The surface this nanobody covers is mostly helical, mixing hydrophobic side chains with acidic and other polar ones, along with a few loop residues. It belongs to a predicted DNA-binding protein of the MmcQ/YjbR family from Nonlabens. The structures and binding effects described here are model predictions, and experiments might show something different.

The target sequence is: MEVDQLQNYCLNKKGTTEEMPFDNETLVFKVMGKMFMLLGLGRWERGEQAINVKCDPQTAIELREQFDGVVVGAFHMSKKHWNTIRVNQSMPDVEVFTWIDHSYELVVSGMTKKLQAELKLLD

The starting nanobody is: DVQLVESGGGLVQPGGSLRLSCAASGDLSKLYLVGWYRQAPGKQRELVATITRTGLTEYADSVKGRFTISRDNAKNTVYLQMNSLRPEDTAVYYCNALEIRIGYGIKRYWGQGTLVTVSS

Structure prediction before any mutation:
Amino acid sequence: MEVDQLQNYCLNKKGTTEEMPFDNETLVFKVMGKMFMLLGLGRWERGEQAINVKCDPQTAIELREQFDGVVVGAFHMSKKHWNTIRVNQSMPDVEVFTWIDHSYELVVSGMTKKLQAELKLLD
Amino acid sequence: DVQLVESGGGLVQPGGSLRLSCAASGDLSKLYLVGWYRQAPGKQRELVATITRTGLTEYADSVKGRFTISRDNAKNTVYLQMNSLRPEDTAVYYCNALEIRIGYGIKRYWGQGTLVTVSS
Repeated sequence: MEVDQLQNYCLNKKGTTEEMPFDNETLVFKVMGKMFMLLGLGRWERGEQAINVKCDPQTAIELREQFDGVVVGAFHMSKKHWNTIRVNQSMPDVEVFTWIDHSYELVVSGMTKKLQAELKLLD
Repeated sequence: DVQLVESGGGLVQPGGSLRLSCAASGDLSKLYLVGWYRQAPGKQRELVATITRTGLTEYADSVKGRFTISRDNAKNTVYLQMNSLRPEDTAVYYCNALEIRIGYGIKRYWGQGTLVTVSS
């Protein structure tokens, strides 16, 4: 799995933008202005191939247990709501994409009904 | 809990086709990842094909271009269309699913399997 696959997967989701709001080495994918996936380009180049995704708190704990050393609590974000997933390890690529889907859906579900309706109208 | 029931296995000649079905006892749209695995006698279970809730598919290299996975949420069923079958496709085929239960964690399910035999 490579950066461009993760990048394209996120950008194909409705209402998604790609930004670098924190520094020049971190890609942030937002839906309607809210973050759902972060990718450290600088860390990736140095061999730390990982993403950060939002996750339901109970699911986050259980996923860390199932993928010990591969899924960990996010370092610079709430560990209750965010996981770091190390890719190209024991988790299959399709499941990594599933956790991106979960993050996107959680972020959308937390939006106002007005924003959710606006999102549904995008092609 | 979700139960997964596979059907559509059988005996087929090389070059033939079969369509496997995996019926879920519940709302398939809540299953984040559904897939097919297979296990030949004396071998480890291997991934064949998977499909996400959003329709992203992945295939094992050995079946790419020959097999197609699809889902029908209205029928709570996932299908595996198997074309150009070969003797090495002979295996028990298992359906597998991942459920994410908001506030309650993860559950992973397996069906009982359906036998596919490809032989002259």

Residues are numbered sequentially along each chain, not by an antibody scheme. Each design is built on the running best and compared with it, beginning with the starting nanobody.

The first design combines I100L and R108L in the binder's CDR3, and is expected to hurt binding badly. Originally, I100 rests against target T59, W99 and H102, while R108 hydrogen-bonds to target Q66 and forms a salt bridge with E95. Leucine branches differently from isoleucine and has none of arginine's polar chemistry. The variant cannot be placed reliably on the target, and either change could be responsible.

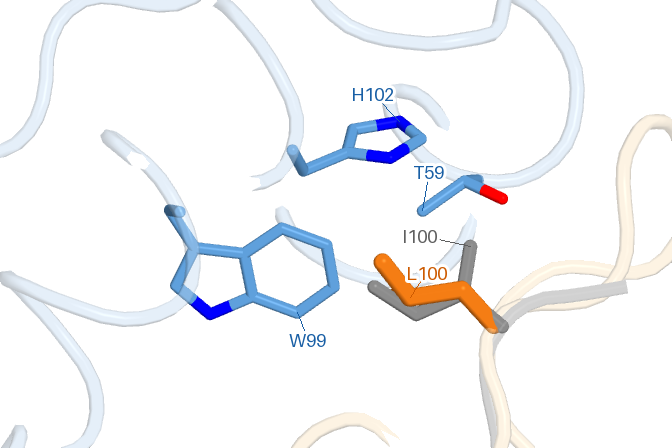
I100L is laid onto the earlier design's pose, with the old side chain gray, the new one orange, and target T59, W99 and H102 blue. Dashes in these pictures mark polar contacts in a single prediction; the description keeps to bonds found in a majority of the models.

Pairing Y32T in CDR1 with I100Y is also expected to hurt a great deal. Binder Y32 lies along target T98, H102 and E105, hydrogen-bonding to the histidine and glutamate. No dependable binding arrangement emerges after the changes. Threonine may be too small to replace the ring, or tyrosine too bulky at 100, but this design cannot separate the two.

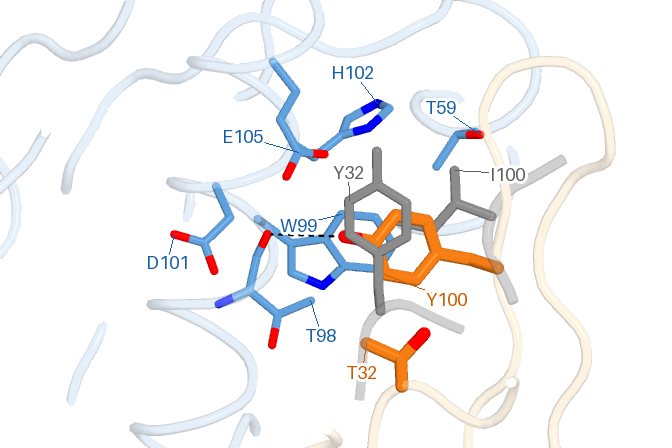
Y32T and I100Y are shown with target T59, T98, W99, D101, H102 and E105.

Y32W, together with E58D in CDR2, is expected to help, and the design becomes the running best. Tryptophan gives up the tyrosine's hydrogen bonds but keeps its packing partners and adds target D101. Binder E58 touches target V94 and hydrogen-bonds to its backbone, close to the like-charged D93; the shorter aspartate only grazes V94. The broader ring plausibly contributes, though neither change is tested alone.

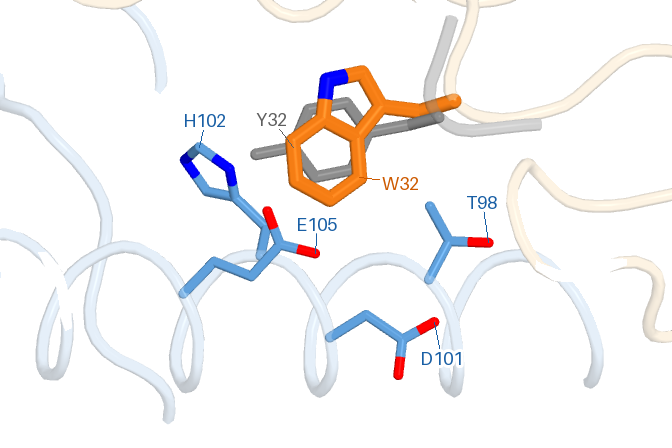
Y32W is shown with target T98, D101, H102 and E105.

Next come W32R and, in CDR3, I106V, which together are expected to hurt severely. Arginine keeps target T98 and forms a salt bridge with E105, but loses the ring's packing on D101 and H102. Binder I106 sits against target T59, E62, L63 and W99, whereas valine retains only the W99 contact and a backbone hydrogen bond to E62. Both changes shed packing, which the salt bridge and a new contact between binder L98 and target E95 apparently cannot repay.

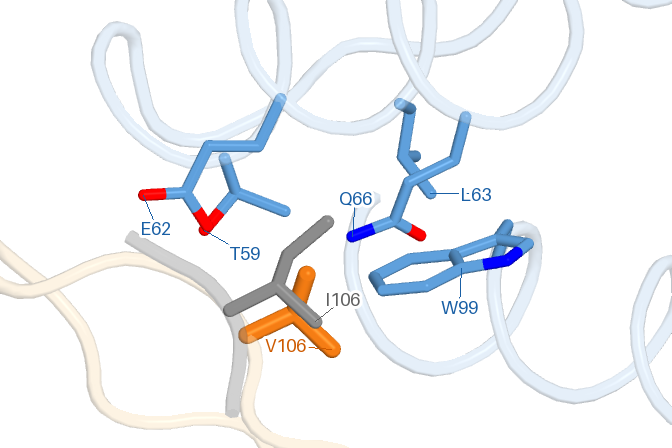
I106V is shown among target T59, E62, L63, Q66 and W99.

I106F on its own is expected to help, and it joins W32 and D58 in the running best. Phenylalanine keeps the isoleucine's packing partners and reaches target Q66 as well. Nearby, binder L98 gains contact with target W99, and binder I102 with target E105. Backbone hydrogen bonds are lost, from position 106 to target E62 and from binder G103 to target D56, which suggests that fuller packing is worth more here.

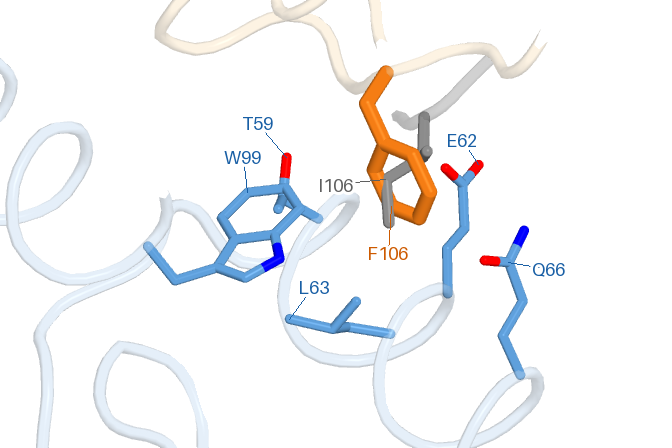
I106F is shown among target T59, E62, L63, Q66 and W99.

The CDR3 change I102T is expected to hurt. Isoleucine leans on target E105 and L106, while threonine instead hydrogen-bonds to target H102. The backbone bonds to target D56 and E62 return, and binder D58 loses touch with target V94. Exchanging nonpolar contact for hydrogen bonds looks like a poor trade, perhaps because polar groups must give up water to make them.

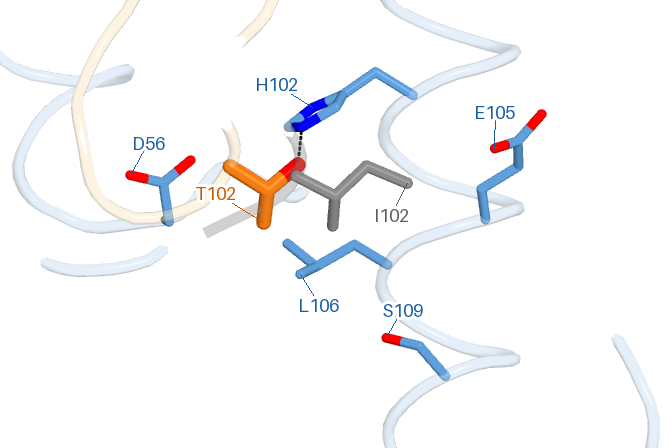
I102T is shown with target D56, H102, E105, L106 and S109.

With R108K, the change is expected to hurt sharply. Lysine still makes the hydrogen bond to target Q66 and the salt bridge with E95, so its own contacts do not explain the result. Elsewhere, binder I102 leaves target E105 and L106, and binder F106 leaves target T59, as the backbone bonds to D56 and E62 reappear. Arginine's longer reach and flat charged group may hold CDR3 in a better packing position.

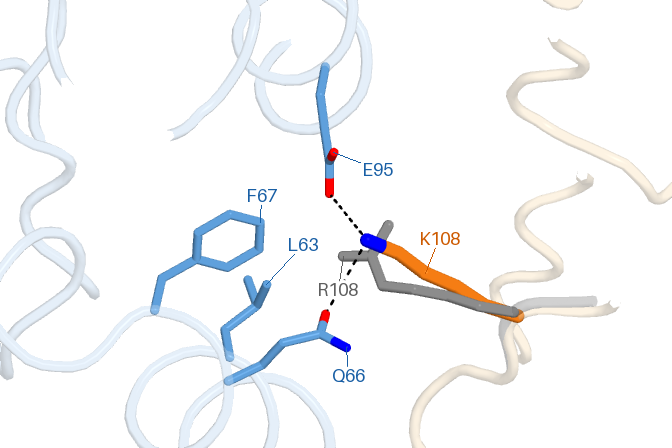
R108K is shown with target L63, Q66, F67 and E95.

F106T is expected to hurt heavily too. Of the ring's packing partners, threonine keeps only target T59, although it hydrogen-bonds to E62 through both side chain and backbone. Binder G103 regains its bond to target D56, but framework L47 loses target P92 and binder I102 loses target E105. A small polar residue probably leaves the target's L63 and W99 poorly covered.

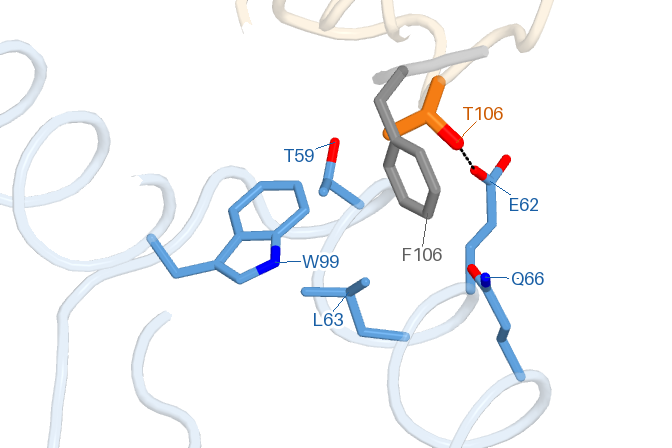
F106T is shown among target T59, E62, L63, Q66 and W99.

In CDR2, R53F is expected to make little difference, and the running best keeps arginine. A salt bridge with target E105 gives way to ring packing against D101. The two interactions may be of similar value, or neither may matter much.

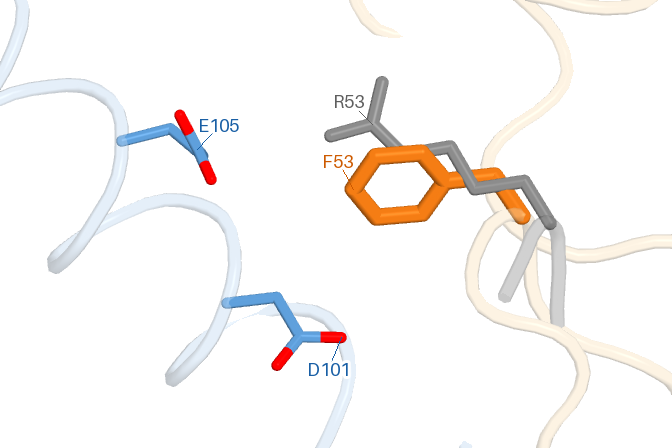
R53F is shown beside target D101 and E105.

The prediction for L33I, in CDR1, is neutral. Leucine contacts target V94 and E95, and isoleucine adds T98. Meanwhile binder D58 loses target V94 and binder L98 loses target W99, so gains and losses may cancel. Leucine stays.

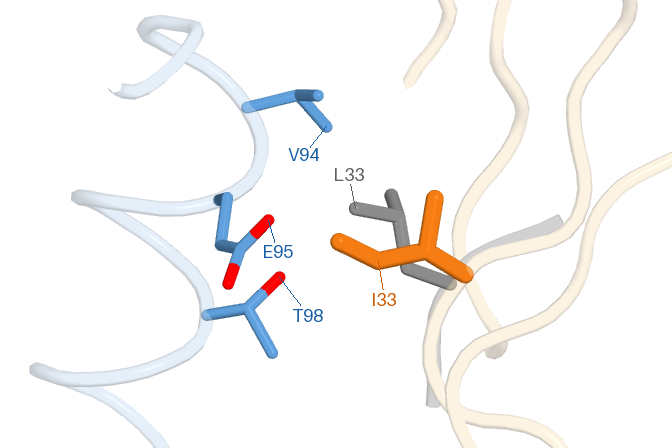
L33I is shown beside target V94, E95 and T98.

At the same position, L33Y is expected neither to help nor to hurt, and is not kept. Tyrosine retains target V94 and E95, adds T98 and hydrogen-bonds to E95, while binder L47 and D58 part from target P92 and V94, respectively. The position seems to accept several shapes without rewarding the extra contact.

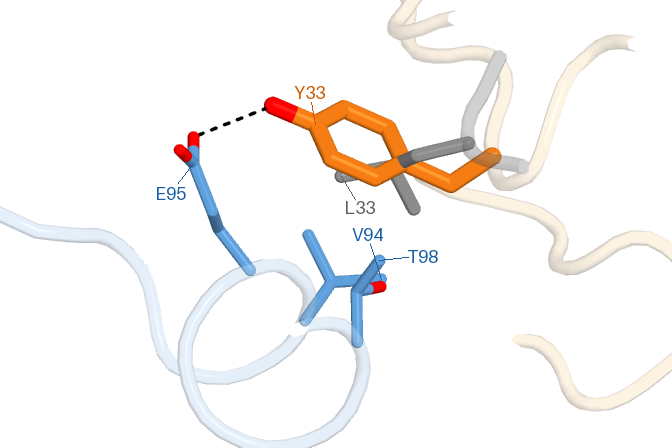
L33Y is shown beside target V94, E95 and T98.

Made alone, W32T is expected to hurt greatly. Tryptophan spans target T98, D101, H102 and E105, and with threonine the nanobody has no trustworthy placement. This isolates position 32 and, consistent with the earlier paired changes to threonine and arginine, suggests that this stretch of helix favors a broad aromatic face.

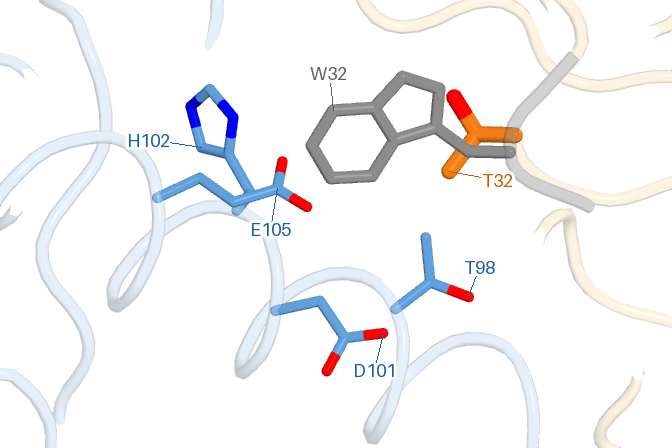
W32T is shown with target T98, D101, H102 and E105.

A design carrying L98D and Y104W, both in CDR3, is expected to hurt binding badly. Binder L98 lies against target W99, whereas binder Y104 only brushes target D56 and Q58. The new complex is too uncertain to read contacts from. Putting a charge against tryptophan on an already acidic surface could be costly, but the larger ring at 104 may also be at fault.

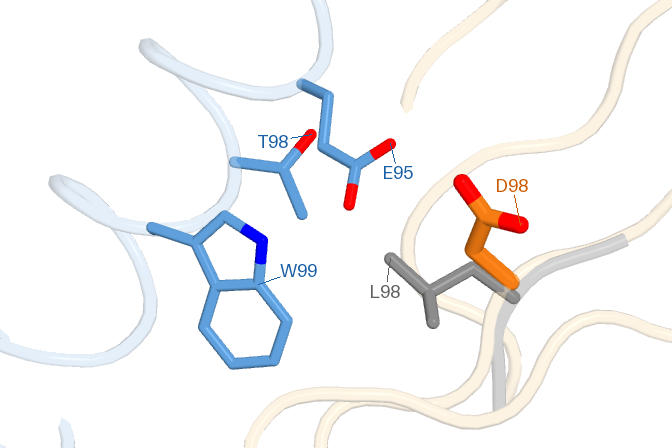
L98D is laid onto the earlier design's pose, with target E95, T98 and W99.

F106Q is expected to hurt. Glutamine keeps target T59, hydrogen-bonds to Q66 and restores the backbone bond to E62, yet gives up the rest of the ring's packing, including L63 and W99. Binder G103 again bonds to target D56, and binder I102 loses target E105. As with threonine, polar bonds seem a poor substitute for hydrophobic bulk, though the predicted cost is smaller.

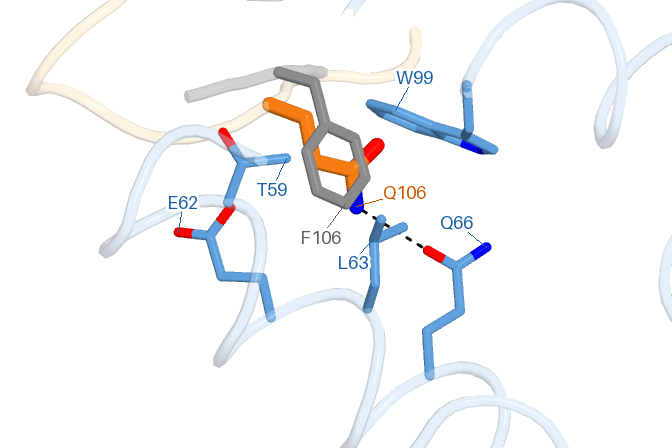
F106Q is shown among target T59, E62, L63, Q66 and W99.

In CDR2, T52S is expected to help, and it is carried into the running best. Threonine makes only glancing contact with target T98, and serine, a methyl group smaller, just skims V94 and T98. These contacts do not account for the gain.

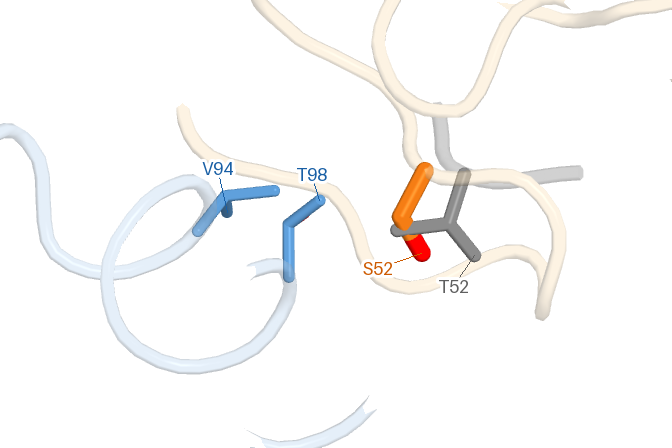
T52S is shown beside target V94 and T98.

The best design overall carries Y32W, T52S, E58D and I106F. It has a confidently modelled interface and is predicted to bind far better than the starting nanobody.

Its sequence is: DVQLVESGGGLVQPGGSLRLSCAASGDLSKLWLVGWYRQAPGKQRELVATISRTGLTDYADSVKGRFTISRDNAKNTVYLQMNSLRPEDTAVYYCNALEIRIGYGFKRYWGQGTLVTVSS

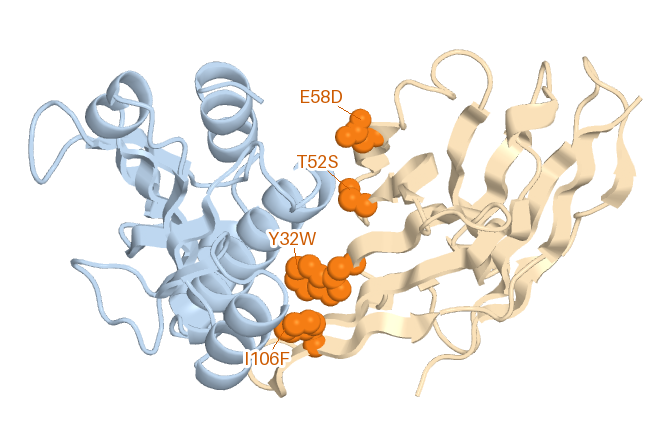
The whole final complex is shown with the target pale blue, the binder pale orange and the side chains that differ from the start as orange spheres.

Against this target, the predictions favor broad aromatic side chains at two binder positions: tryptophan at 32, across target T98, D101, H102 and E105, and phenylalanine at 106, over T59, E62, L63, Q66 and W99. They favor isoleucine at 102 against target E105 and L106, and arginine at 108 facing target Q66 and E95. Binder L98 and I100 add hydrophobic cover on target W99 and seem worth keeping, though each is changed only alongside another residue. Serine is preferred to threonine at 52, aspartate at 58 has no separately shown benefit, and positions 33 and 53 tolerate the alternatives tried. The predictions disfavor small or polar replacements at 32, 102 and 106, even where these add hydrogen bonds, and they disfavor lysine at 108 although it preserves the charge.